The target is a DUF1652 domain-containing protein from Pseudomonas.

Target sequence: MFLSALELRNIIESSFLPKRCQCTLTPELSMTIKVYSDRETDHLDLIKTGIDAKHLNGCREINELITELREDMQKRADVQPLHPDRKAL

Starting binder sequence: SNPELQQFLALINRVLGQDGDDPLVKFQIALVNFARSRRRMRARARQRRELRRALQPLYRLVKKKAKGGDPEARDALRRLRRKMRRVLAD

Co-folded model of the target and the binder:
Amino acid sequence: MFLSALELRNIIESSFLPKRCQCTLTPELSMTIKVYSDRETDHLDLIKTGIDAKHLNGCREINELITELREDMQKRADVQPLHPDRKAL
Amino acid sequence: SNPELQQFLALINRVLGQDGDDPLVKFQIALVNFARSRRRMRARARQRRELRRALQPLYRLVKKKAKGGDPEARDALRRLRRKMRRVLAD
């Protein structure tokens, strides 16, 4: 089954609710995903660019992407405590 | 575009966390297929069954959390039961 760009974006963005997530696609099917902090206005918990969306056509591929994004967000959060920037408190 | 669906999805994410990712993606794909079958009677019956099947894993996971006493999980369980009833009735 082929998903439209809008359907694919909605599914990916919904995976991060209640956090705000912005998923954009180029005509070449290159995807950018921004997940915003729920603690700091306009601060990003994650930005991932250059994602090849050509093969995001099924549940397995979409779940693999979501798992990777969650791991990247966690790795970024773990590194932030090593940078003593206390703005999220 | 559907605020009620977004509230439901946010609630499931809060209750299940990452454990809900796979069944939620399956549910959303089933919703897309069901919406596409709107005017085709035989396809709609098949897609209704697939939507019901996609709701079952969510129901089982949320029910387990609700038995543990989580008030949000109890709310999610009520909303899931309502969605499952509507799919059966339609």
């Amino acid at each position: 089954m082929f998903l439209s760009a809008l359907e694919l974006r909605n599914i990916i963005e919904s995976s991060f609710l209640p956090k705000r997530c912005q998923c954009t696609l180029t005509p070449e099917l290159s995807m950018t995903i921004k997940v915003y902090s729920d603690r700091e206005t306009d601060h990003l918990d994650l930005i991932k660019t250059g994602i090849d969306a050509k093969h995001l056509n099924g549940c397995r591929e979409i779940n693999e992407l979501i798992t990777e994004l969650r791991e990247d967000m966690q790795k970024r959060a773990d590194v932030q405590p090593l940078h003593p920037d206390r703005k999220a408190l | 575009s559907n605020p009620e669906l977004q509230q439901f999805l946010a609630l499931i994410n809060r209750v299940l966390g990452q454990d809900g990712d796979d069944p939620l993606v399956k549910f959303q794909i089933a919703l897309v297929n069901f919406a596409r079958s709107r005017r085709r009677m035989r396809a709609r019956a098949r897609q209704r069954r697939e939507l019901r099947r996609a709701l079952q894993p969510l129901y089982r996971l949320v029910k387990k959390k609700a038995k543990g006493g989580d008030p949000e999980a109890r709310d999610a369980l009520r909303r899931l039961r309502r969605k499952m009833r509507r799919v059966l009735a339609d």

All structures and outcomes here come from computed predictions, not from measurements of binding.

What do the binder substitutions V25T and M41G do? V25 rests against target I11, C59, I62 and N63, while M41 has no lasting contact. The variant is a comparable predicted binder, so the starting design remains the current lead. T25 loses target I11 but hydrogen-bonds to N63, perhaps an even trade.

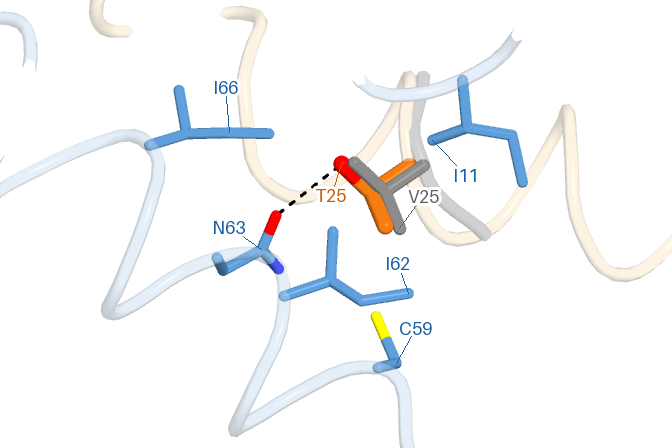
V25T beside target I11, C59, I62, N63 and I66, with the old side chain gray, the new one orange and target residues blue. The close-ups each come from a single predicted structure, whose polar contacts are dashed; a bond that most other predictions lack is treated as absent in the text.

What if V25T, in that same patch, comes with Q47V, away from the interface? This is a poorer predicted binder. T25 makes the same trade, binder Q6 gains target L17, and V47 forms no stable contact, so the contacts leave the drop unexplained.

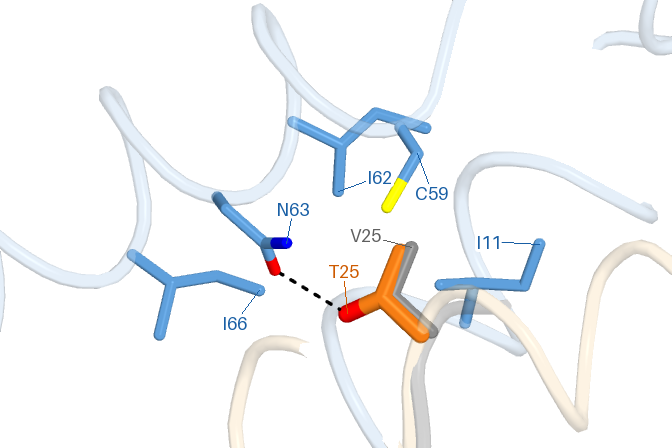
V25T among target I11, C59, I62, N63 and I66.

How do V25W and Q28M fare, when both original residues touch target I11? They give a much poorer predicted binder. No reliable pose emerges, possibly because tryptophan is too large for the space valine fills.

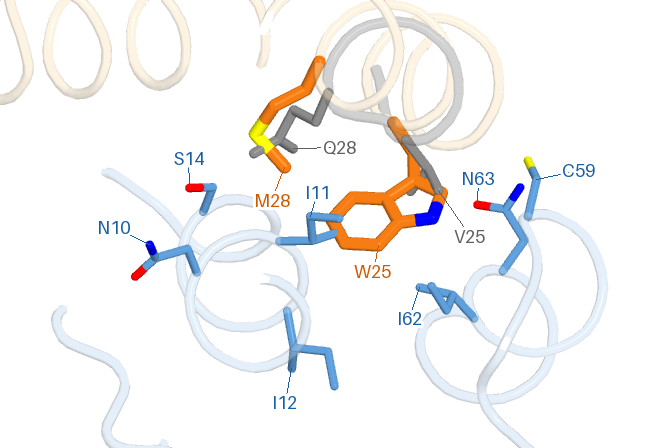
V25W and Q28M laid onto the earlier pose, near target I11, S14, C59 and I62.

What follows from L9Y and E72L? Binder L9 grazes target S14 and L17, and E72 lies outside the interface. The result is a better predicted binder and becomes the current lead, carrying both substitutions forward. Y9 settles against target S14, binder Q28 hydrogen-bonds to that serine, and binder Q6 meets target L17. The larger ring may seat the first helix more snugly, though its effect is not isolated from that of E72L.

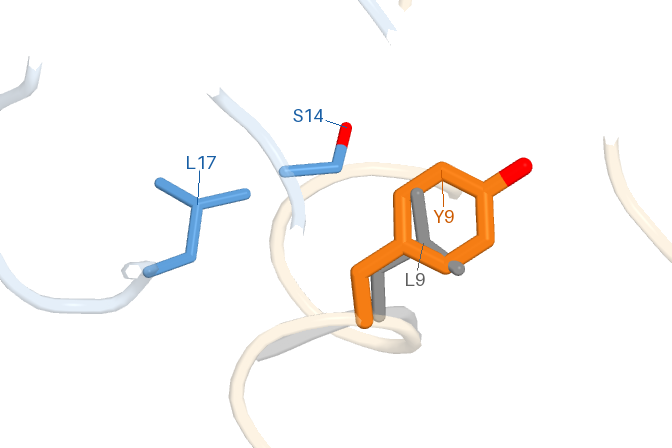
L9Y beside target S14 and L17.

What about V25K and V32A? V25 occupies the patch around target I11 and I62, and V32 leans on target E7. This round yields a far poorer predicted binder, with no dependable placement. Burying a lysine charge among nonpolar side chains is a likely cost, and alanine offers less surface than valine.

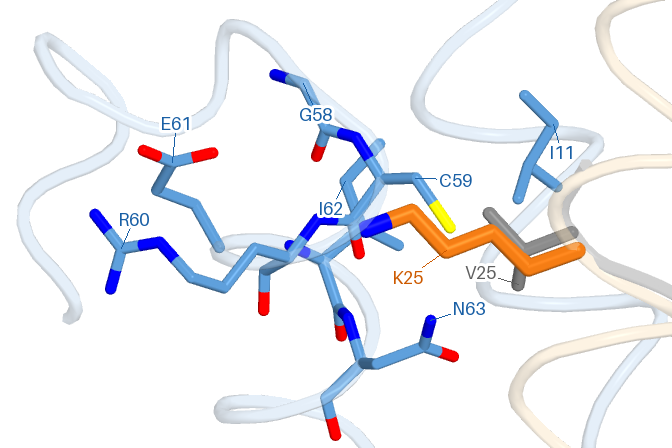
V25K laid onto the earlier pose, near target I11, C59, I62 and N63.

How does the current lead respond to Q18M and R36W? Q18 only brushes target R70, whereas R36 hydrogen-bonds to the backbone of target F2 and forms a salt bridge with E7. The variant is a poorer predicted binder. M18 stays marginal, and W36 makes just a hydrogen bond to target E7. The bulky indole may suit this polar site less well, or methionine may contribute.

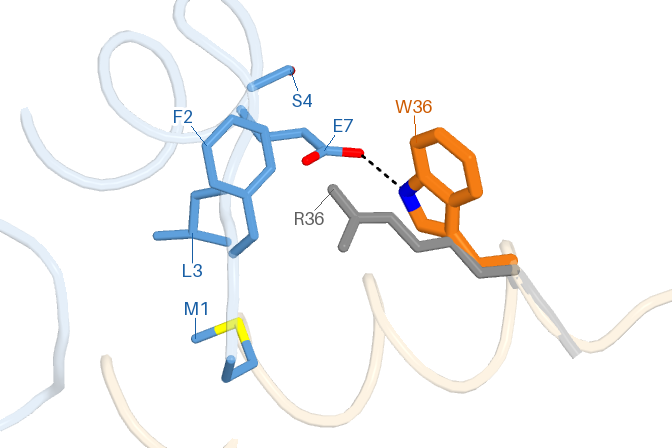
R36W beside target M1, F2, L3, S4 and E7.

What happens with Q6N and A10L? Both original residues touch target L17, and A10 also meets target P18. The design is neither a better nor a poorer predicted binder, and is not kept. N6 retains target L17 while L10 touches only P18, suggesting a tolerant edge of the interface.

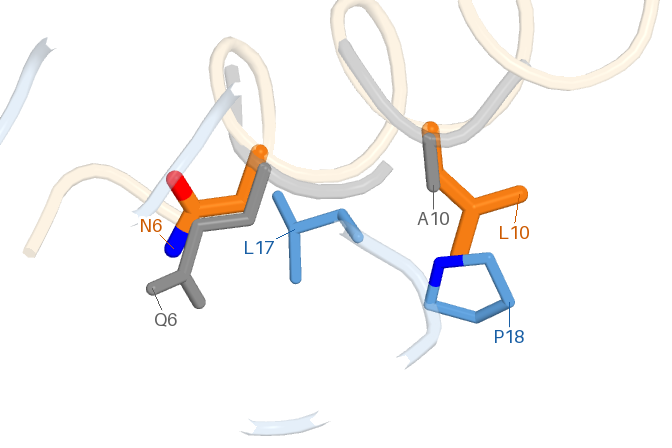
A10L and Q6N beside target L17 and P18.

What comes of Q28V with I29K? Q28 touches target I11 and hydrogen-bonds to S14, while I29 lies against target C59. A much poorer predicted binder results, and its pose is uncertain. Valine's side chain cannot supply that hydrogen bond and lysine brings charge to a nonpolar surface, so either could be responsible.

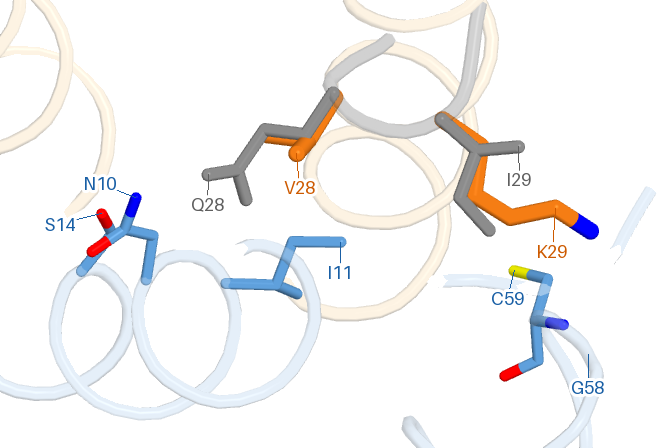
I29K and Q28V laid onto the earlier pose, near target I11, S14 and C59.

And N13Q with V32K? N13 hydrogen-bonds to the backbone of target S14, S15 and L17, and V32 contacts target E7. The pair makes a far poorer predicted binder that cannot be placed with confidence. Although lysine might seem to complement target E7, it may fit badly there, or glutamine's extra carbon may misalign the backbone bonds.

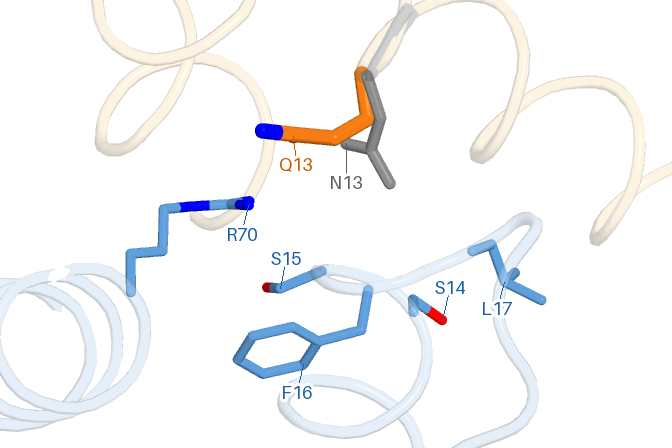
N13Q laid onto the earlier pose, near target S14, S15, F16, L17 and R70.

What do two tyrosines, Q28Y and I29Y, do? They replace the residue contacting target I11 and S14 and the one on target C59. This is a much poorer predicted binder. Y28 touches target I11, S14 and S15 without the hydrogen bond, and Y29 spreads over target L3, I11, G58, C59 and I62. Binder V25 loses target I11 and C59, so the rings may be crowding it out of place.

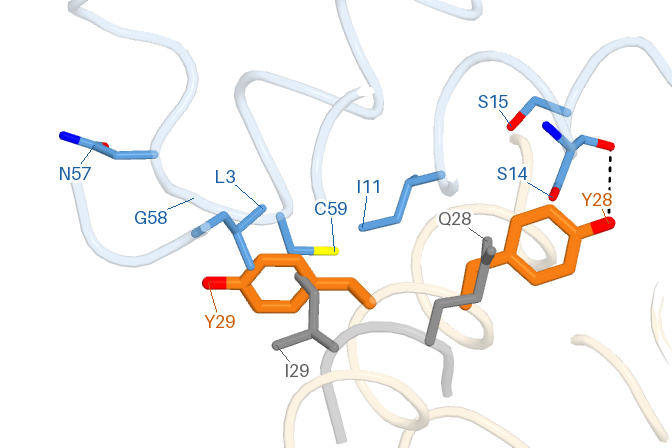
I29Y and Q28Y among target L3, I11, S14, S15, G58 and C59.

What if Q28Y is paired with V32E, changing the residues on target I11 and S14 and on target E7? Again the predicted binder is far poorer, this time without a trustworthy pose. Glutamate probably repels target E7, and tyrosine may again forfeit the bond to target S14.

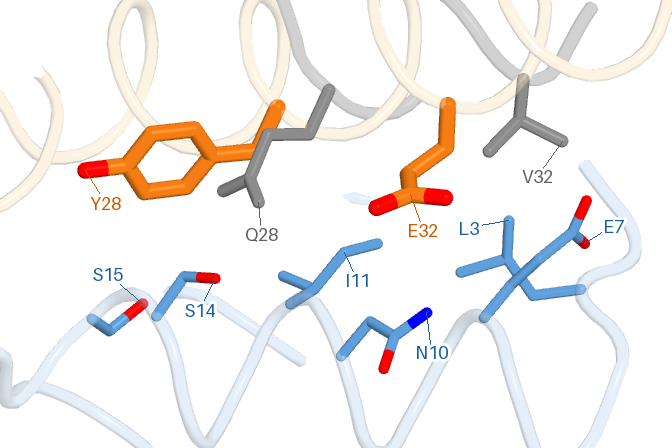
Q28Y and V32E near target L3, E7, I11 and S14.

How do I29L and R36E play out? I29 touches target C59, and R36 holds target F2 and E7. They produce a much poorer predicted binder. L29 adds target L3, I11 and G58, but E36 has no lasting contact. Reversing the charge beside target E7 is a plausible cause, though leucine may share the blame.

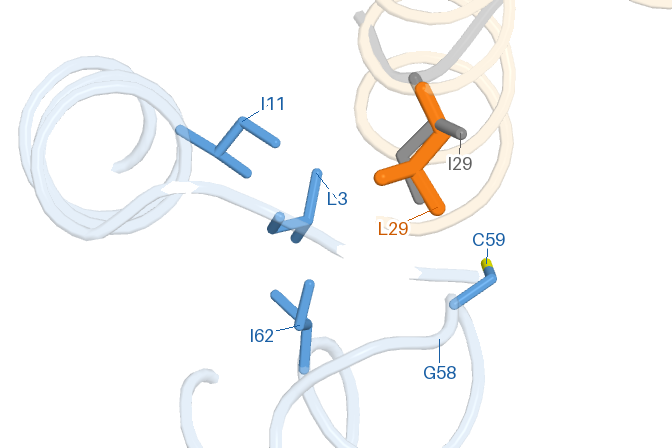
I29L among target L3, I11, G58, C59 and I62.

Where do N13S and D22T take the design? N13 bonds to the backbone of target S14, S15 and L17, and D22 hydrogen-bonds to target N63. The variant is a far poorer predicted binder with no settled pose. Serine and threonine may both be too short to reach those partners.

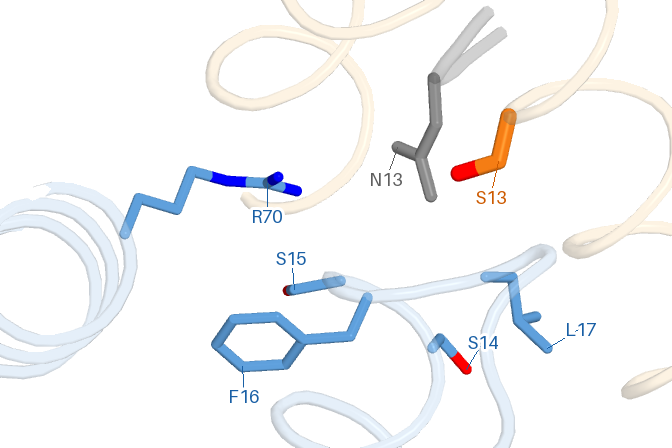
N13S near target S14, S15, F16, L17 and R70.

What about N33Q and R36L? N33 skims target M1, while R36 has its polar links to target F2 and E7. This round gives a much poorer predicted binder. Neither new residue engages the target steadily, the pose shifts, and binder Q28 loses its bond to target S14. A hydrogen-bond donor for target E7 may help hold the helix in position.

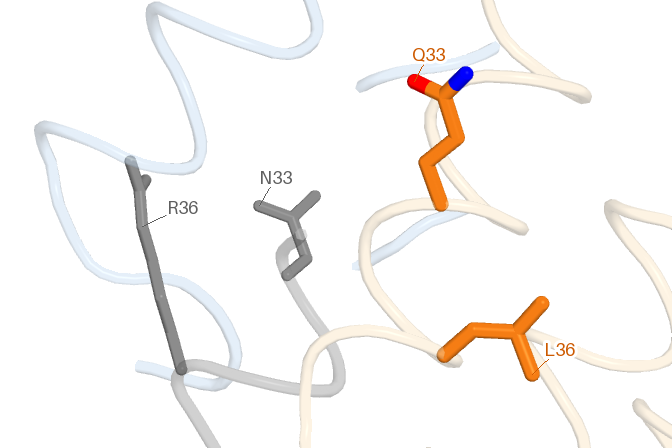
R36L and N33Q, with the old binder laid onto the new pose and no target residue near enough to draw.

What is the effect of A10V and R36H? A10 lies against target L17 and P18, and R36 engages target F2 and E7. As a predicted binder the variant is on a par with the current lead, which stays. V10 keeps both contacts, H36 hydrogen-bonds to target E7, and binder V32 gains target L3. Compact, polar histidine may stand in for arginine, unless the valine offsets a loss.

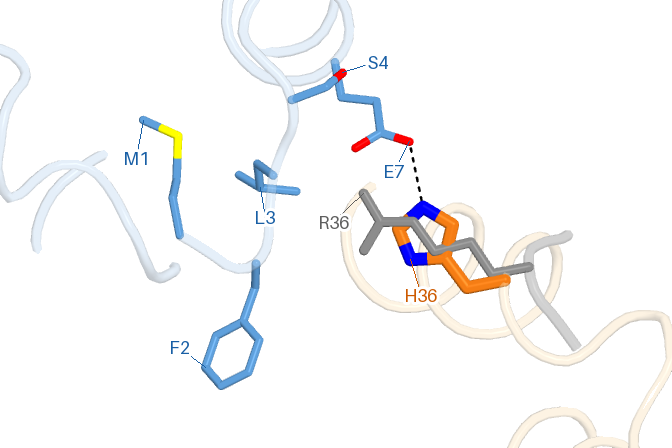
R36H beside target M1, F2, L3, S4 and E7.

How do R14I and D21L fare? Binder R14 has no lasting contact, while D21 touches target I66 and forms a salt bridge with R70. They give a better predicted binder, which becomes the current lead with both substitutions. I14 meets target P18, and L21 lies against target N63 and I66. Binder Q18 now hydrogen-bonds to target T67 and R70, while binder V25 loses target N63. The new nonpolar contacts and hydrogen bonds probably outweigh the lost salt bridge, though neither substitution can be credited alone.

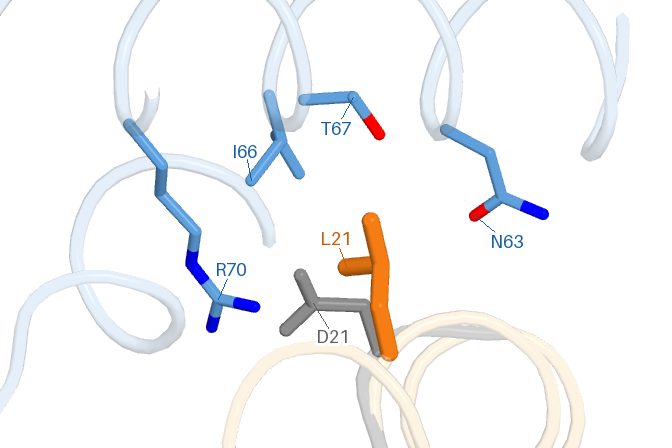
D21L beside target N63, I66, T67 and R70.

What happens with L21T and I29W? L21 rests on target N63 and I66, and I29 on target C59. A poorer predicted binder results. T21 keeps only target I66, and W29 covers target M1, L3, G58, C59 and I62. Binder V25 loses target I11 and C59, so the ring may be displacing it, and threonine also offers less nonpolar surface than leucine.

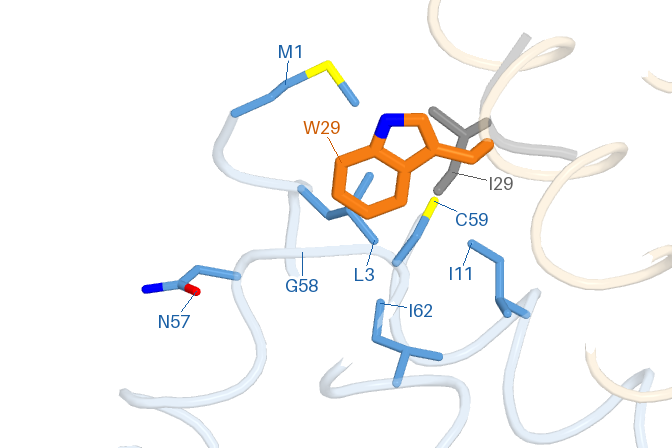
I29W among target M1, L3, I11, G58, C59 and I62.

What if I29W, at target C59, is paired with D22E, whose aspartate hydrogen-bonds to target N63? This too is a poorer predicted binder. W29 again spreads widely, now reaching target N57, while E22 only grazes N63. Binder V25 keeps its contacts here, so the lost hydrogen bond or an awkward fit of the ring may be the cost.

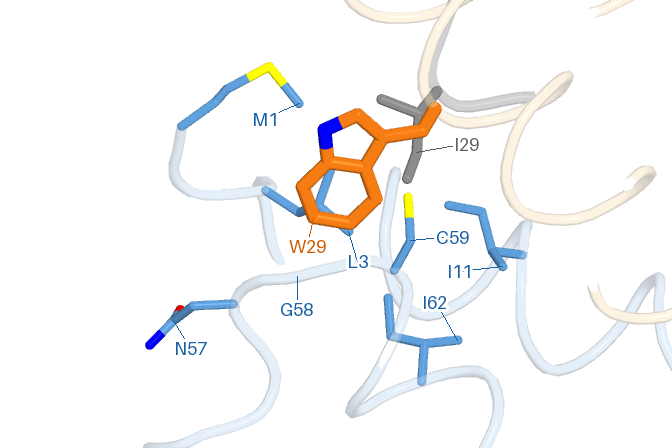
I29W among target M1, L3, N57, G58, C59 and I62.

The best design overall carries L9Y, R14I, D21L and E72L. It is a better predicted binder than the start, with a confidently modelled interface.

Final binder sequence: SNPELQQFYALINIVLGQDGLDPLVKFQIALVNFARSRRRMRARARQRRELRRALQPLYRLVKKKAKGGDPLARDALRRLRRKMRRVLAD

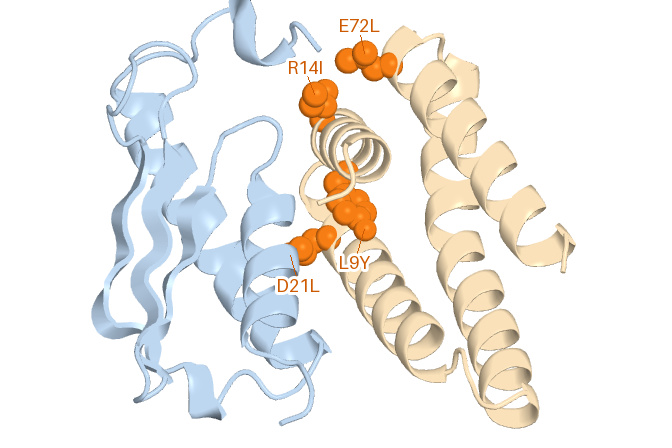
The final complex, with the target pale blue, the binder pale orange and the side chains changed from the start as orange spheres.

The predictions favor an interface carried by the binder's first two helices. At its center they favor compact nonpolar side chains: V25 against target I11, C59 and I62, I29 on target C59, and V32 beside target L3 and E7. Around these they favor polar residues with the appropriate reach: N13 for the target backbone at S14, S15 and L17, Q18 for target T67 and R70, D22 for target N63, Q28 for target S14, and arginine or perhaps histidine at 36 for target E7. Added packing from binder Y9, I14 and L21 accompanies the predicted gains, while positions 6 and 10 appear tolerant.

The predictions disfavor lysine or large rings at binder positions 25 and 29, charge at 32, glutamate or leucine at 36, and replacing N13, D22 or Q28, even when a variant touches more of the target. Because the substitutions come in pairs, each of these single-position preferences remains an inference.